Researcher: How can an antibody cover a greasy patch while satisfying the acidic side chains and exposed backbone beside it? That is the problem at this site on a bacterial HigA-family addiction module antidote protein.

The target is: MQMFDPPHPGEILKEMYLKPLNISVTAFAENIGVRRATVSSLINKKSSITPMMAVRLGKALKTTPDLWLGLQMEYDLWQIKQETRNNKAIENINTLIA

The starting antibody Fv is: VH: QVQLQESGPGLVKPSETLSLTCTVSGYSITSGYSWNWIRQPFGKGLEWMGYINYNGNTRFNPSLKNRVTISRDTSKNQFSLKLSSVTAADTAVYYCARSKSSGALGYWGQGTTVTVSS VL: DIQMTQSPSSLSASVGDRVTITCRASQDIMFFLNWYQQKPGKAPKLLIYYARVLESGVPSRFSGSGSGTDYTFTISSLQPEDIATYFCQQVFFHPPTFGGGTKLEIK

Co-folded model of the target and the binder:
Amino acid sequence: MQMFDPPHPGEILKEMYLKPLNISVTAFAENIGVRRATVSSLINKKSSITPMMAVRLGKALKTTPDLWLGLQMEYDLWQIKQETRNNKAIENINTLIA
Amino acid sequence: QVQLQESGPGLVKPSETLSLTCTVSGYSITSGYSWNWIRQPFGKGLEWMGYINYNGNTRFNPSLKNRVTISRDTSKNQFSLKLSSVTAADTAVYYCARSKSSGALGYWGQGTTVTVSS
Amino acid sequence: DIQMTQSPSSLSASVGDRVTITCRASQDIMFFLNWYQQKPGKAPKLLIYYARVLESGVPSRFSGSGSGTDYTFTISSLQPEDIATYFCQQVFFHPPTFGGGTKLEIK
């Protein structure tokens, strides 16, 4: 379940789906009903997959929404593990369940 | 244009530390990607040993326990491998390689043979 | 560690043949699989990543497919320069692991 060094889901969208379809960012954004900037931000790793975006991507690309949310979850969890500051904050949390 | 080149002793005595350096040209090791060490015993498969990423974070193959260290010298654009307490089982061709976000190793050095022998 | 079972371990085929090599992962690796070619005395060369995306400069006769645990590498029409050993690699689980390789020879 825990991925090792996962890519941002925008990378998966670009490399596995948009490139093979040979579709422009503009045309893809129009098809899924969002602004071009929304898609551009995602493929450039500037924004996260939201649940609504996962539904839009699932419909357009014949995937489950769960694929996209899972990729985003694994990426986010990995990023937290890499940040020394977040690790120190987590280490300070007392375990309350025996 | 990106090139990686391994260097270091070809012969190491048992129980000593194997030390190799990868010199990178055509790309700065602090600008992106992950910088890996992979080894291949003769006639056998490939084993990922670990990496140091562009931020300086390291990850190691658990099968190597605490024997492996990867470090870098950013002023020389080099990253290095140390493998302690070597045995004959550590005899292999050692490669350095650059990986992209897919984990794919797109650029490899030529490889250097290290023999562990008395 | 994730076991990558690669088959066959060796293969002989004629120029022009369609060649198929398989890798099975011991767990679902969700298309995080790479394919490499290694010629004798040389470093491996990346051919395919994300199970199916061709690396830049790789001839279109090479392709990959699969998902979950079962992955396939195909050469649509074998060429003499394709003599090599081929490896798969999963990169989903820590540590990344390679298949045992398939040695491809021309009849």

Modeller: Every structure and every shift in binding here is computed, with no measurement to confirm it. Numbering is sequential along each chain. Antibody residues are marked heavy or light; the others are the target's.

Researcher: The first step changes heavy serine 34 to leucine, light phenylalanine 32 to tyrosine and light phenylalanine 93 to aspartate. Light Phe32 nestles among Met3, Pro7, Ile12 and Leu71; the others only graze the target.

Modeller: It is predicted to bind much worse. No reliable pose emerges, so a penalty for burying tyrosine's hydroxyl is only a guess.

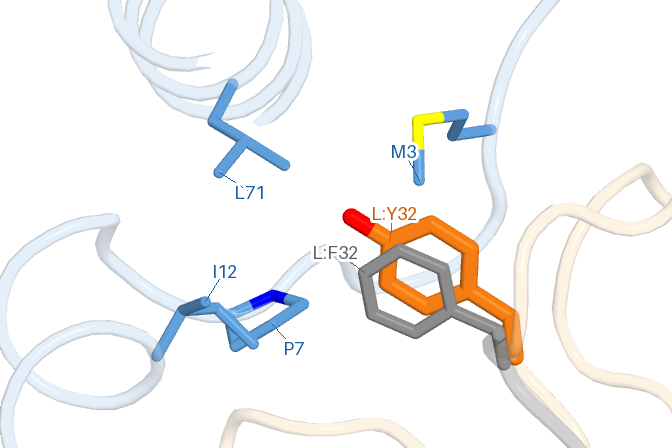
Light phenylalanine 32 to tyrosine, old side chain gray and new orange, with target Met3, Pro7, Ile12 and Leu71 blue. Only one of the repeated predictions is pictured each time, with dashes for its possible hydrogen bonds; the text follows the consensus of the predictions, so the two can differ.

Researcher: What about heavy tyrosine 51 to asparagine, heavy arginine 59 to methionine and heavy serine 101 to arginine? The originals hydrogen-bond to Asp5, Gln82 and Glu11 respectively.

Modeller: These are expected to hurt badly. Heavy Arg101 reaches Pro7 and Gln79, but those original bonds go and heavy Asn51 hardly meets Phe4, probably a poor trade.

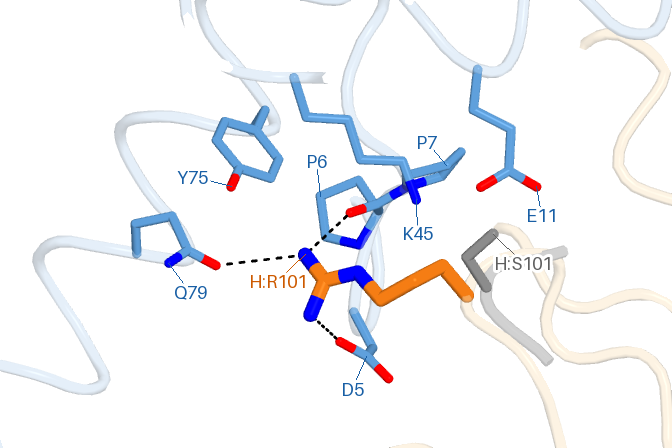
Heavy serine 101 to arginine, with target Pro7, Glu11 and Gln79.

Researcher: Take heavy serine 101 to tyrosine, light valine 53 to aspartate and light phenylalanine 92 to methionine. The old residues meet Glu11, Met16 and Met3 respectively.

Modeller: A much weaker binder is expected. Light Asp53 pairs with Lys19 but sits near the like-charged Glu15, and heavy Tyr101 lacks the Glu11 bond. Both effects may contribute.

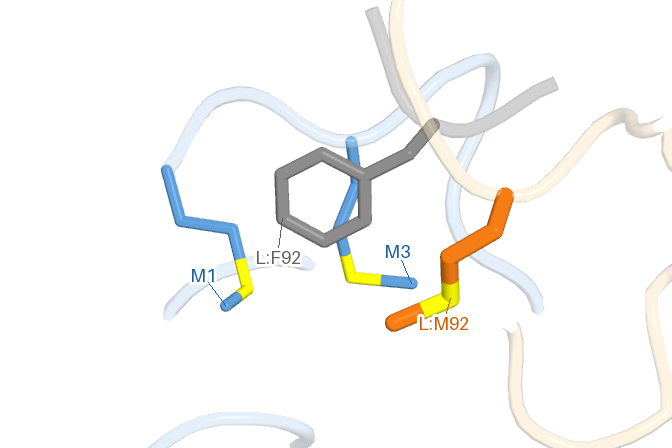
Light phenylalanine 92 to methionine, with target Met1 and Met3.

Researcher: And light tyrosine 49 to histidine, light valine 53 to tryptophan and light phenylalanine 93 to methionine? The tyrosine bonds to Glu15, the valine touches Met16, and the phenylalanine skims the target's N-terminus.

Modeller: That is predicted to bind far worse. The replacements reach Met16, Pro20 and the N-terminus, apparently too little to offset losing the Glu15 bond and nearby contacts with Ile12 and Leu71.

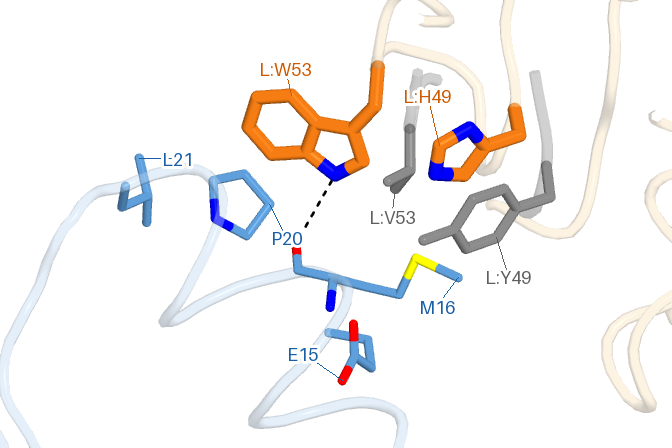
Light valine 53 to tryptophan and tyrosine 49 to histidine, with target Glu15, Met16 and Pro20.

Researcher: Next come heavy arginine 59 to serine, light methionine 30 to isoleucine and light proline 96 to tryptophan. The arginine meets Phe4, Trp78 and Gln82, the methionine Leu67 and Leu71, and the proline Phe4.

Modeller: This is expected to be a stronger binder and becomes the baseline. Heavy Ser59 and light Trp96 both touch Phe4, while light Ile30 just brushes Leu67. Tryptophan may enclose Phe4 better, but the contacts do not clearly explain the gain.

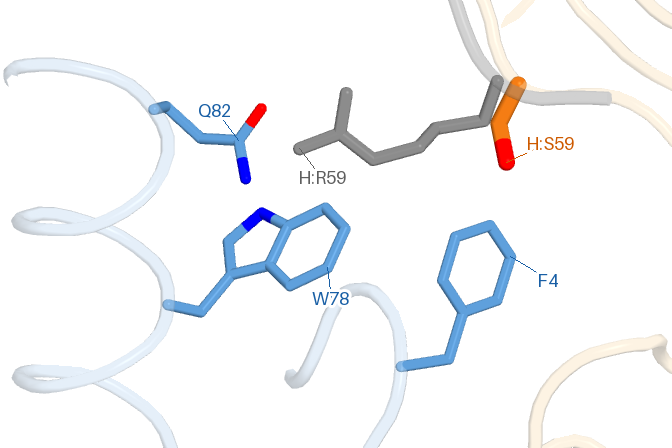
Heavy arginine 59 to serine, with target Phe4, Trp78 and Gln82.

Researcher: Consider heavy serine 59 to arginine and light tryptophan 96 to proline, both at Phe4, with light phenylalanine 31 to proline. That phenylalanine covers Ile12, Met16 and Leu67.

Modeller: Together they are expected to hurt greatly. Heavy Arg59 forms a salt bridge with Asp5, but light Pro31 keeps only Met16. Lost hydrophobic coverage is a plausible cause.

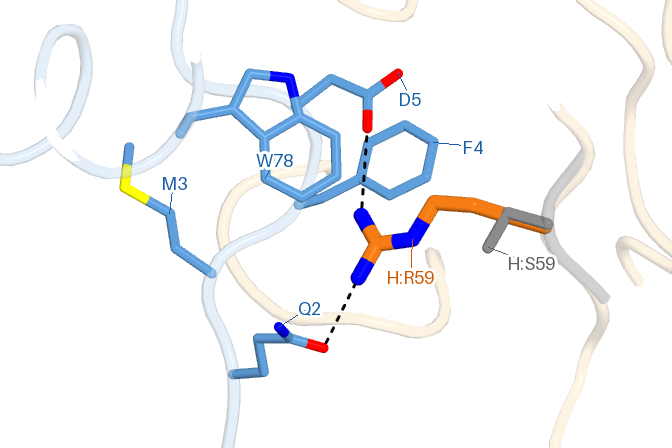
Heavy serine 59 to arginine, with target Gln2, Phe4, Asp5 and Trp78.

Researcher: Suppose light phenylalanine 31 to proline comes with light arginine 52 to isoleucine and light valine 53 to alanine. All touch Met16, the arginine bonding to its backbone.

Modeller: The design is predicted to bind much worse. Light Ile52 finds Pro20 and light Ala53 grazes Glu15, but the backbone bond goes. Light Pro31 again abandons Ile12 and Leu67, which likely matters.

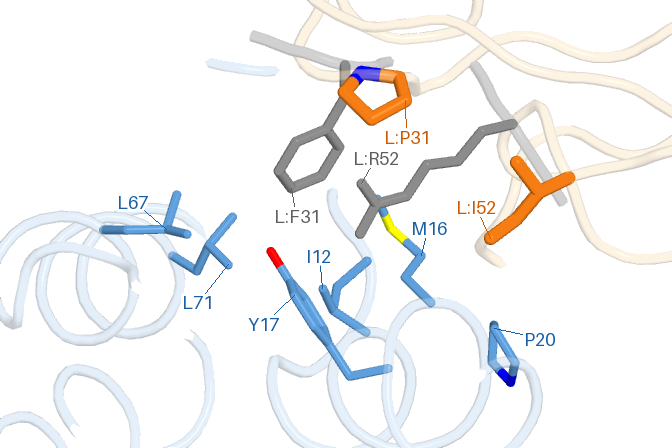
Light phenylalanine 31 to proline and arginine 52 to isoleucine, with target Ile12, Met16 and Pro20.

Researcher: How about heavy asparagine 57 to lysine, light isoleucine 30 to valine and light tyrosine 50 to arginine? The first two are peripheral; the tyrosine spans Pro7, Glu11, Ile12, Glu15 and Met16.

Modeller: A far weaker binder is expected, with no dependable pose. Perhaps a positive charge cannot replace that broad ring, even beside glutamates.

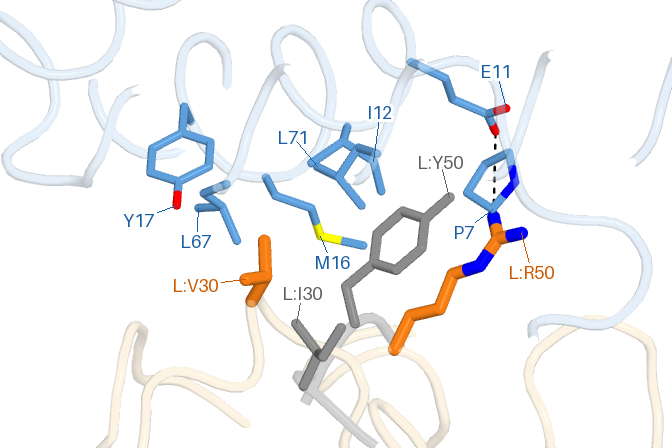
Light tyrosine 50 to arginine and isoleucine 30 to valine, with target Glu11, Ile12 and Leu67.

Researcher: Another step makes light phenylalanine 31 to tryptophan, light phenylalanine 32 to valine and light histidine 94 to phenylalanine. The original phenylalanines share Ile12; the histidine lies against Phe4.

Modeller: It is expected to hurt severely. Light Phe94 keeps Phe4, but light Trp31 loses Leu67 and light Val32 retains only Met3. Valine seems too small for this hollow.

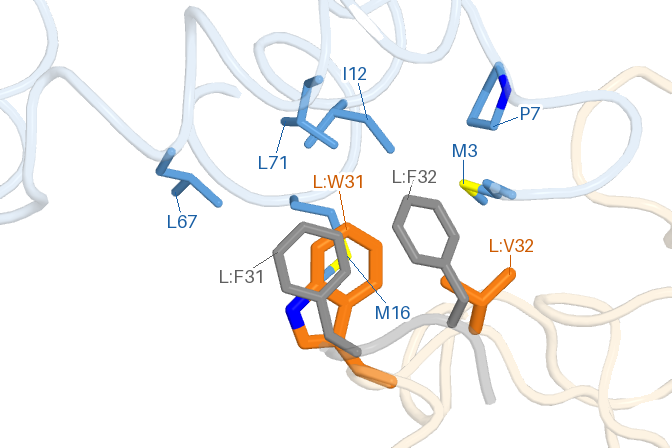
Light phenylalanine 31 to tryptophan and phenylalanine 32 to valine, with target Met3, Ile12 and Leu67.

Researcher: On that same patch, what of light phenylalanine 31 to leucine and light phenylalanine 32 to isoleucine, plus heavy threonine 58 to proline out by Arg85?

Modeller: That is predicted to bind far worse. Light Leu31 holds only Met16, and light Ile32 makes glancing contact. Hydrophobicity without the rings' reach appears insufficient.

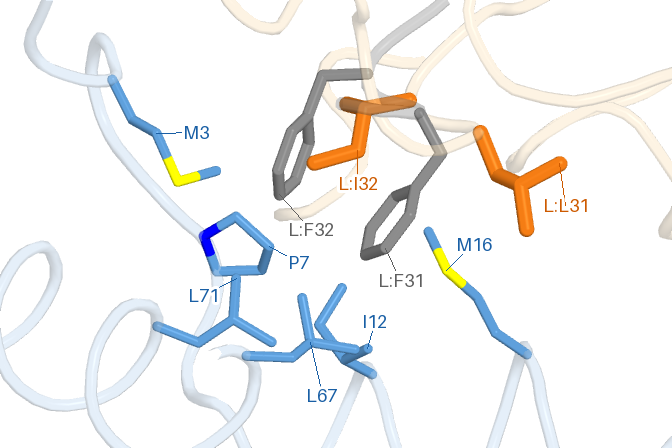
Light phenylalanine 32 to isoleucine and phenylalanine 31 to leucine, with target Met3, Ile12 and Met16.

Researcher: Now light glutamine 27 to arginine, light tyrosine 50 to phenylalanine and light arginine 52 to tyrosine. The glutamine has no lasting partner; the others share Met16.

Modeller: This is expected to be a much weaker binder. Light Phe50 loses Pro7 and Ile12, and light Tyr52 touches Met16 without the backbone bond. The missing hydroxyl may help seat the ring at light 50.

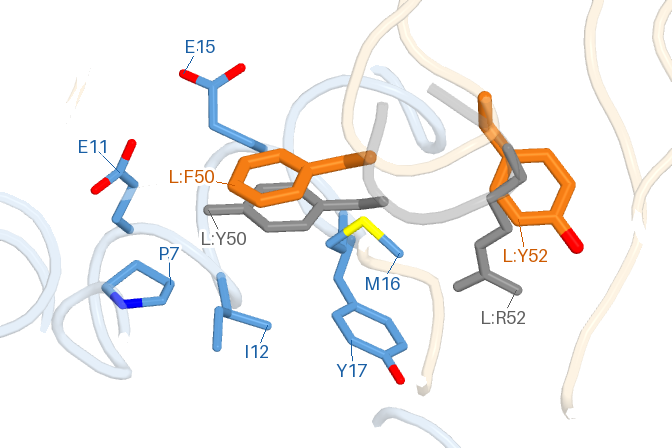
Light tyrosine 50 to phenylalanine and arginine 52 to tyrosine, with target Pro7, Ile12 and Met16.

Researcher: What follows from heavy asparagine 57 to serine, heavy serine 101 to threonine and light phenylalanine 31 to glutamate? The asparagine brushes Arg85, the serine meets Pro7 and Glu11, and the ring covers Ile12, Met16 and Leu67.

Modeller: It is predicted to bind worse. Heavy Ser57 bonds to Arg85 and heavy Thr101 to Glu11, possibly cushioning the loss of Ile12 and Leu67 at light Glu31.

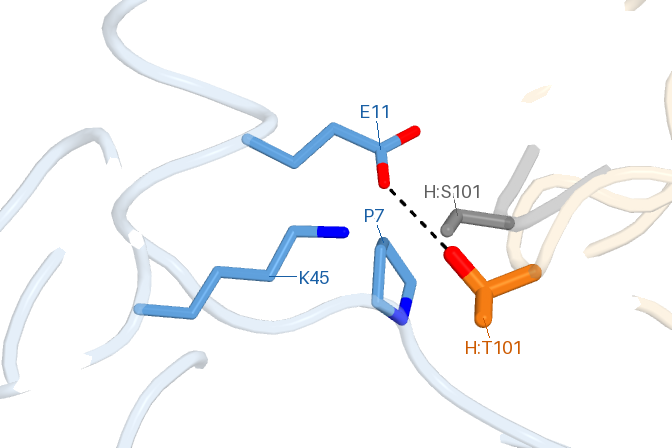
Heavy serine 101 to threonine, with target Pro7, Glu11 and Lys45.

Researcher: And heavy serine 59 to arginine, light isoleucine 30 to methionine and light arginine 52 to aspartate? These sit by Phe4, Leu67 and Met16 respectively.

Modeller: They are expected to hurt badly, and no trustworthy pose results. The first two restore starting residues, so I suspect the aspartate, a poor partner for a backbone carbonyl, though it is not tested alone.

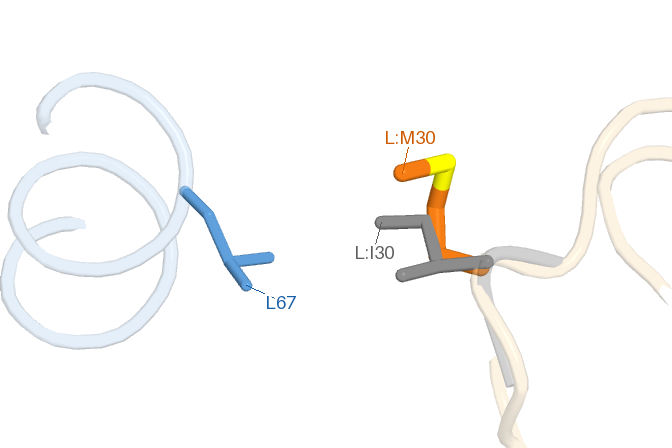
Light isoleucine 30 to methionine, laid onto the baseline's pose, with target Leu67.

Researcher: Take light valine 53 to proline, light phenylalanine 92 to alanine and light histidine 94 to asparagine. Their side chains currently touch Met16, Met3 and Phe4 respectively.

Modeller: The result is predicted to bind better and becomes the baseline. Light Ala92 keeps a backbone-to-backbone bond with Phe4, light Asn94 still touches that residue, and light Pro53 skims Glu15. Light Phe93 now settles against Gln2 and Met3, perhaps given room by its smaller neighbours.

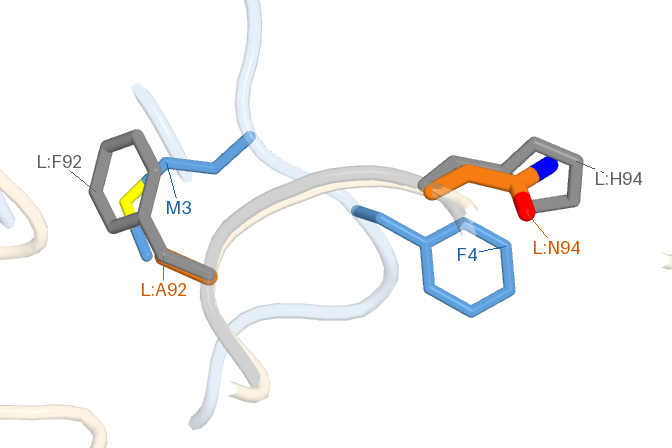
Light phenylalanine 92 to alanine and histidine 94 to asparagine, with target Met3 and Phe4.

Researcher: Next are heavy tyrosine 51 to phenylalanine, heavy serine 59 to leucine and light phenylalanine 93 to leucine. Both heavy residues touch Phe4, the tyrosine also bonding to Asp5; the light ring spans Met1 through Met3.

Modeller: A much weaker binder is expected. Heavy Leu59 adds Trp78, but heavy Phe51 cannot bond to Asp5 and light Leu93 keeps only Met1. Those losses probably dominate.

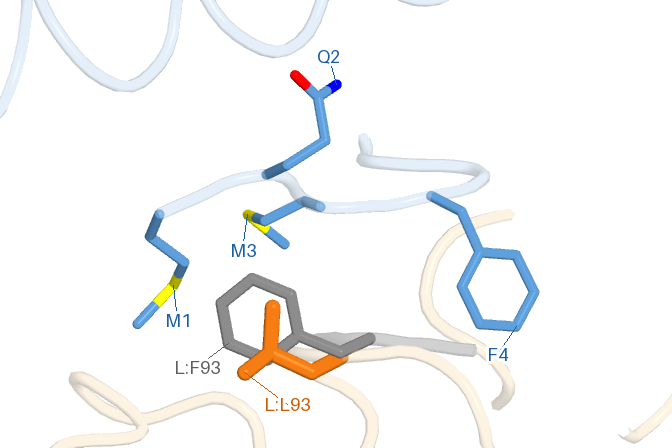
Light phenylalanine 93 to leucine, with target Met1 through Phe4.

Researcher: What about heavy tyrosine 51 to arginine, light tyrosine 49 to serine and light phenylalanine 93 to valine? The originals engage Asp5, Glu15 and the N-terminus.

Modeller: These are expected to hurt. Heavy Arg51 forms a salt bridge with Asp5, but light Ser49 loses the target and light Val93 reaches only Met1. The charge pair seemingly cannot compensate.

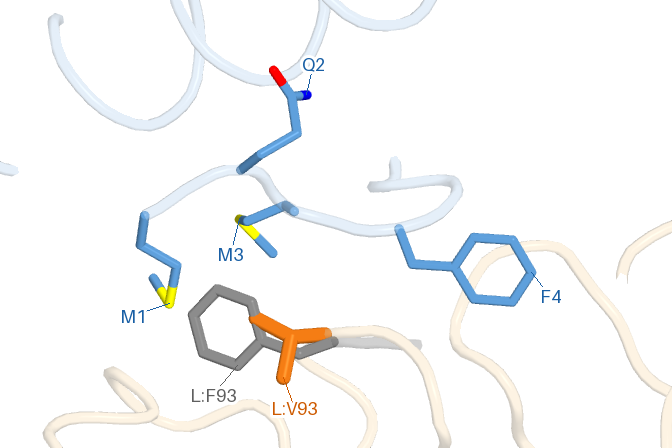
Light phenylalanine 93 to valine, with target Met1 through Phe4.

Researcher: Consider light phenylalanine 31 to methionine and light phenylalanine 32 to aspartate, both over Ile12, with light tyrosine 49 to asparagine at Glu15.

Modeller: That is predicted to bind far worse. Light Met31 keeps only Met16, and the others scarcely reach the target. A short, charged aspartate likely suits this greasy surface poorly.

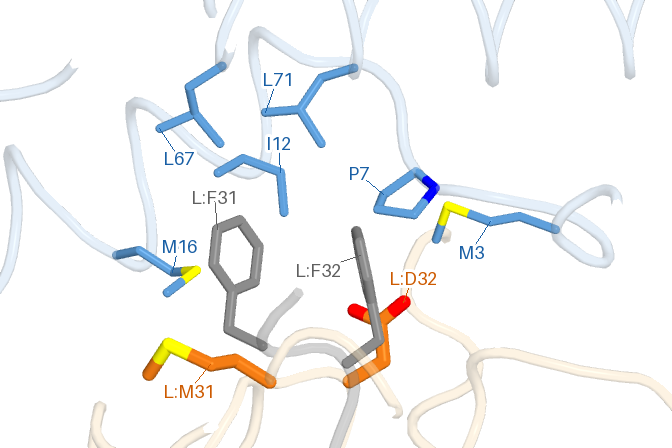
Light phenylalanine 32 to aspartate and phenylalanine 31 to methionine, with target Met3, Ile12 and Met16.

Researcher: And light arginine 52 to valine, light proline 53 to valine and light tryptophan 96 to isoleucine? The arginine bonds to Met16's backbone, the proline skims Glu15, and the tryptophan touches Phe4.

Modeller: It is predicted to bind about equally well, so the baseline stays. The backbone bond goes, light Val53 meets Met16, and light Ile96 keeps Phe4. The added packing may balance the lost bond.

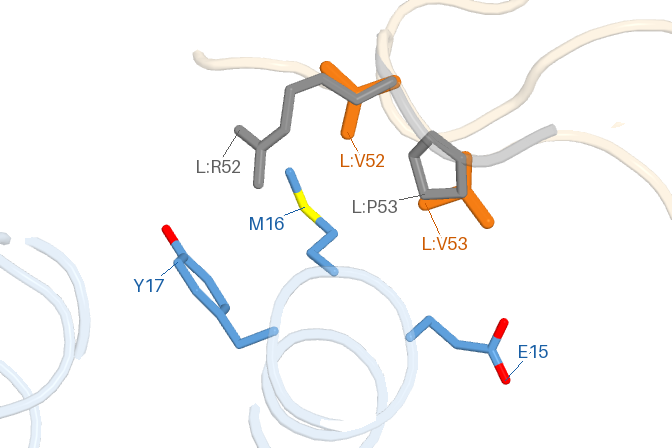
Light proline 53 to valine and arginine 52 to valine, with target Glu15, Met16 and Tyr17.

Researcher: Which design comes out best?

Modeller: The one carrying heavy Ser59 with light Ile30, Pro53, Ala92, Asn94 and Trp96. It is predicted to bind better than the start, with a confidently modelled interface.

Its sequence is: VH: QVQLQESGPGLVKPSETLSLTCTVSGYSITSGYSWNWIRQPFGKGLEWMGYINYNGNTSFNPSLKNRVTISRDTSKNQFSLKLSSVTAADTAVYYCARSKSSGALGYWGQGTTVTVSS VL: DIQMTQSPSSLSASVGDRVTITCRASQDIIFFLNWYQQKPGKAPKLLIYYARPLESGVPSRFSGSGSGTDYTFTISSLQPEDIATYFCQQVAFNPWTFGGGTKLEIK

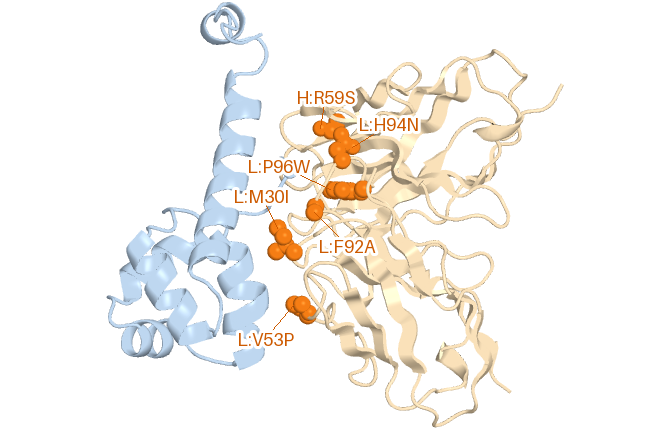
The final complex, target pale blue and binder pale orange, with side chains that differ from the start as orange spheres.

Researcher: So what does this target want?

Modeller: The predictions favor aromatic coverage of the patch around Ile12 and Met16, supplied by light Phe31, Phe32 and Tyr50. They favor surrounding the target's Phe4 with heavy Trp48, Tyr51 and Ser59 and light Asn94, plus a sizeable hydrophobic residue at light 96. Light 92 can be small, since its backbone makes the bond, while light Phe93 covers the N-terminus. The target's Asp5, Glu11 and Glu15 take hydrogen bonds from heavy Tyr51, heavy Ser101 and light Tyr49 respectively.

They disfavor replacing the rings at light 31, 32, 49, 50 and 93, dropping those hydrogen bonds, or putting aspartate at light 52 or 53, positions that tolerate some other changes. Because every step combines edits, each of these preferences remains an inference.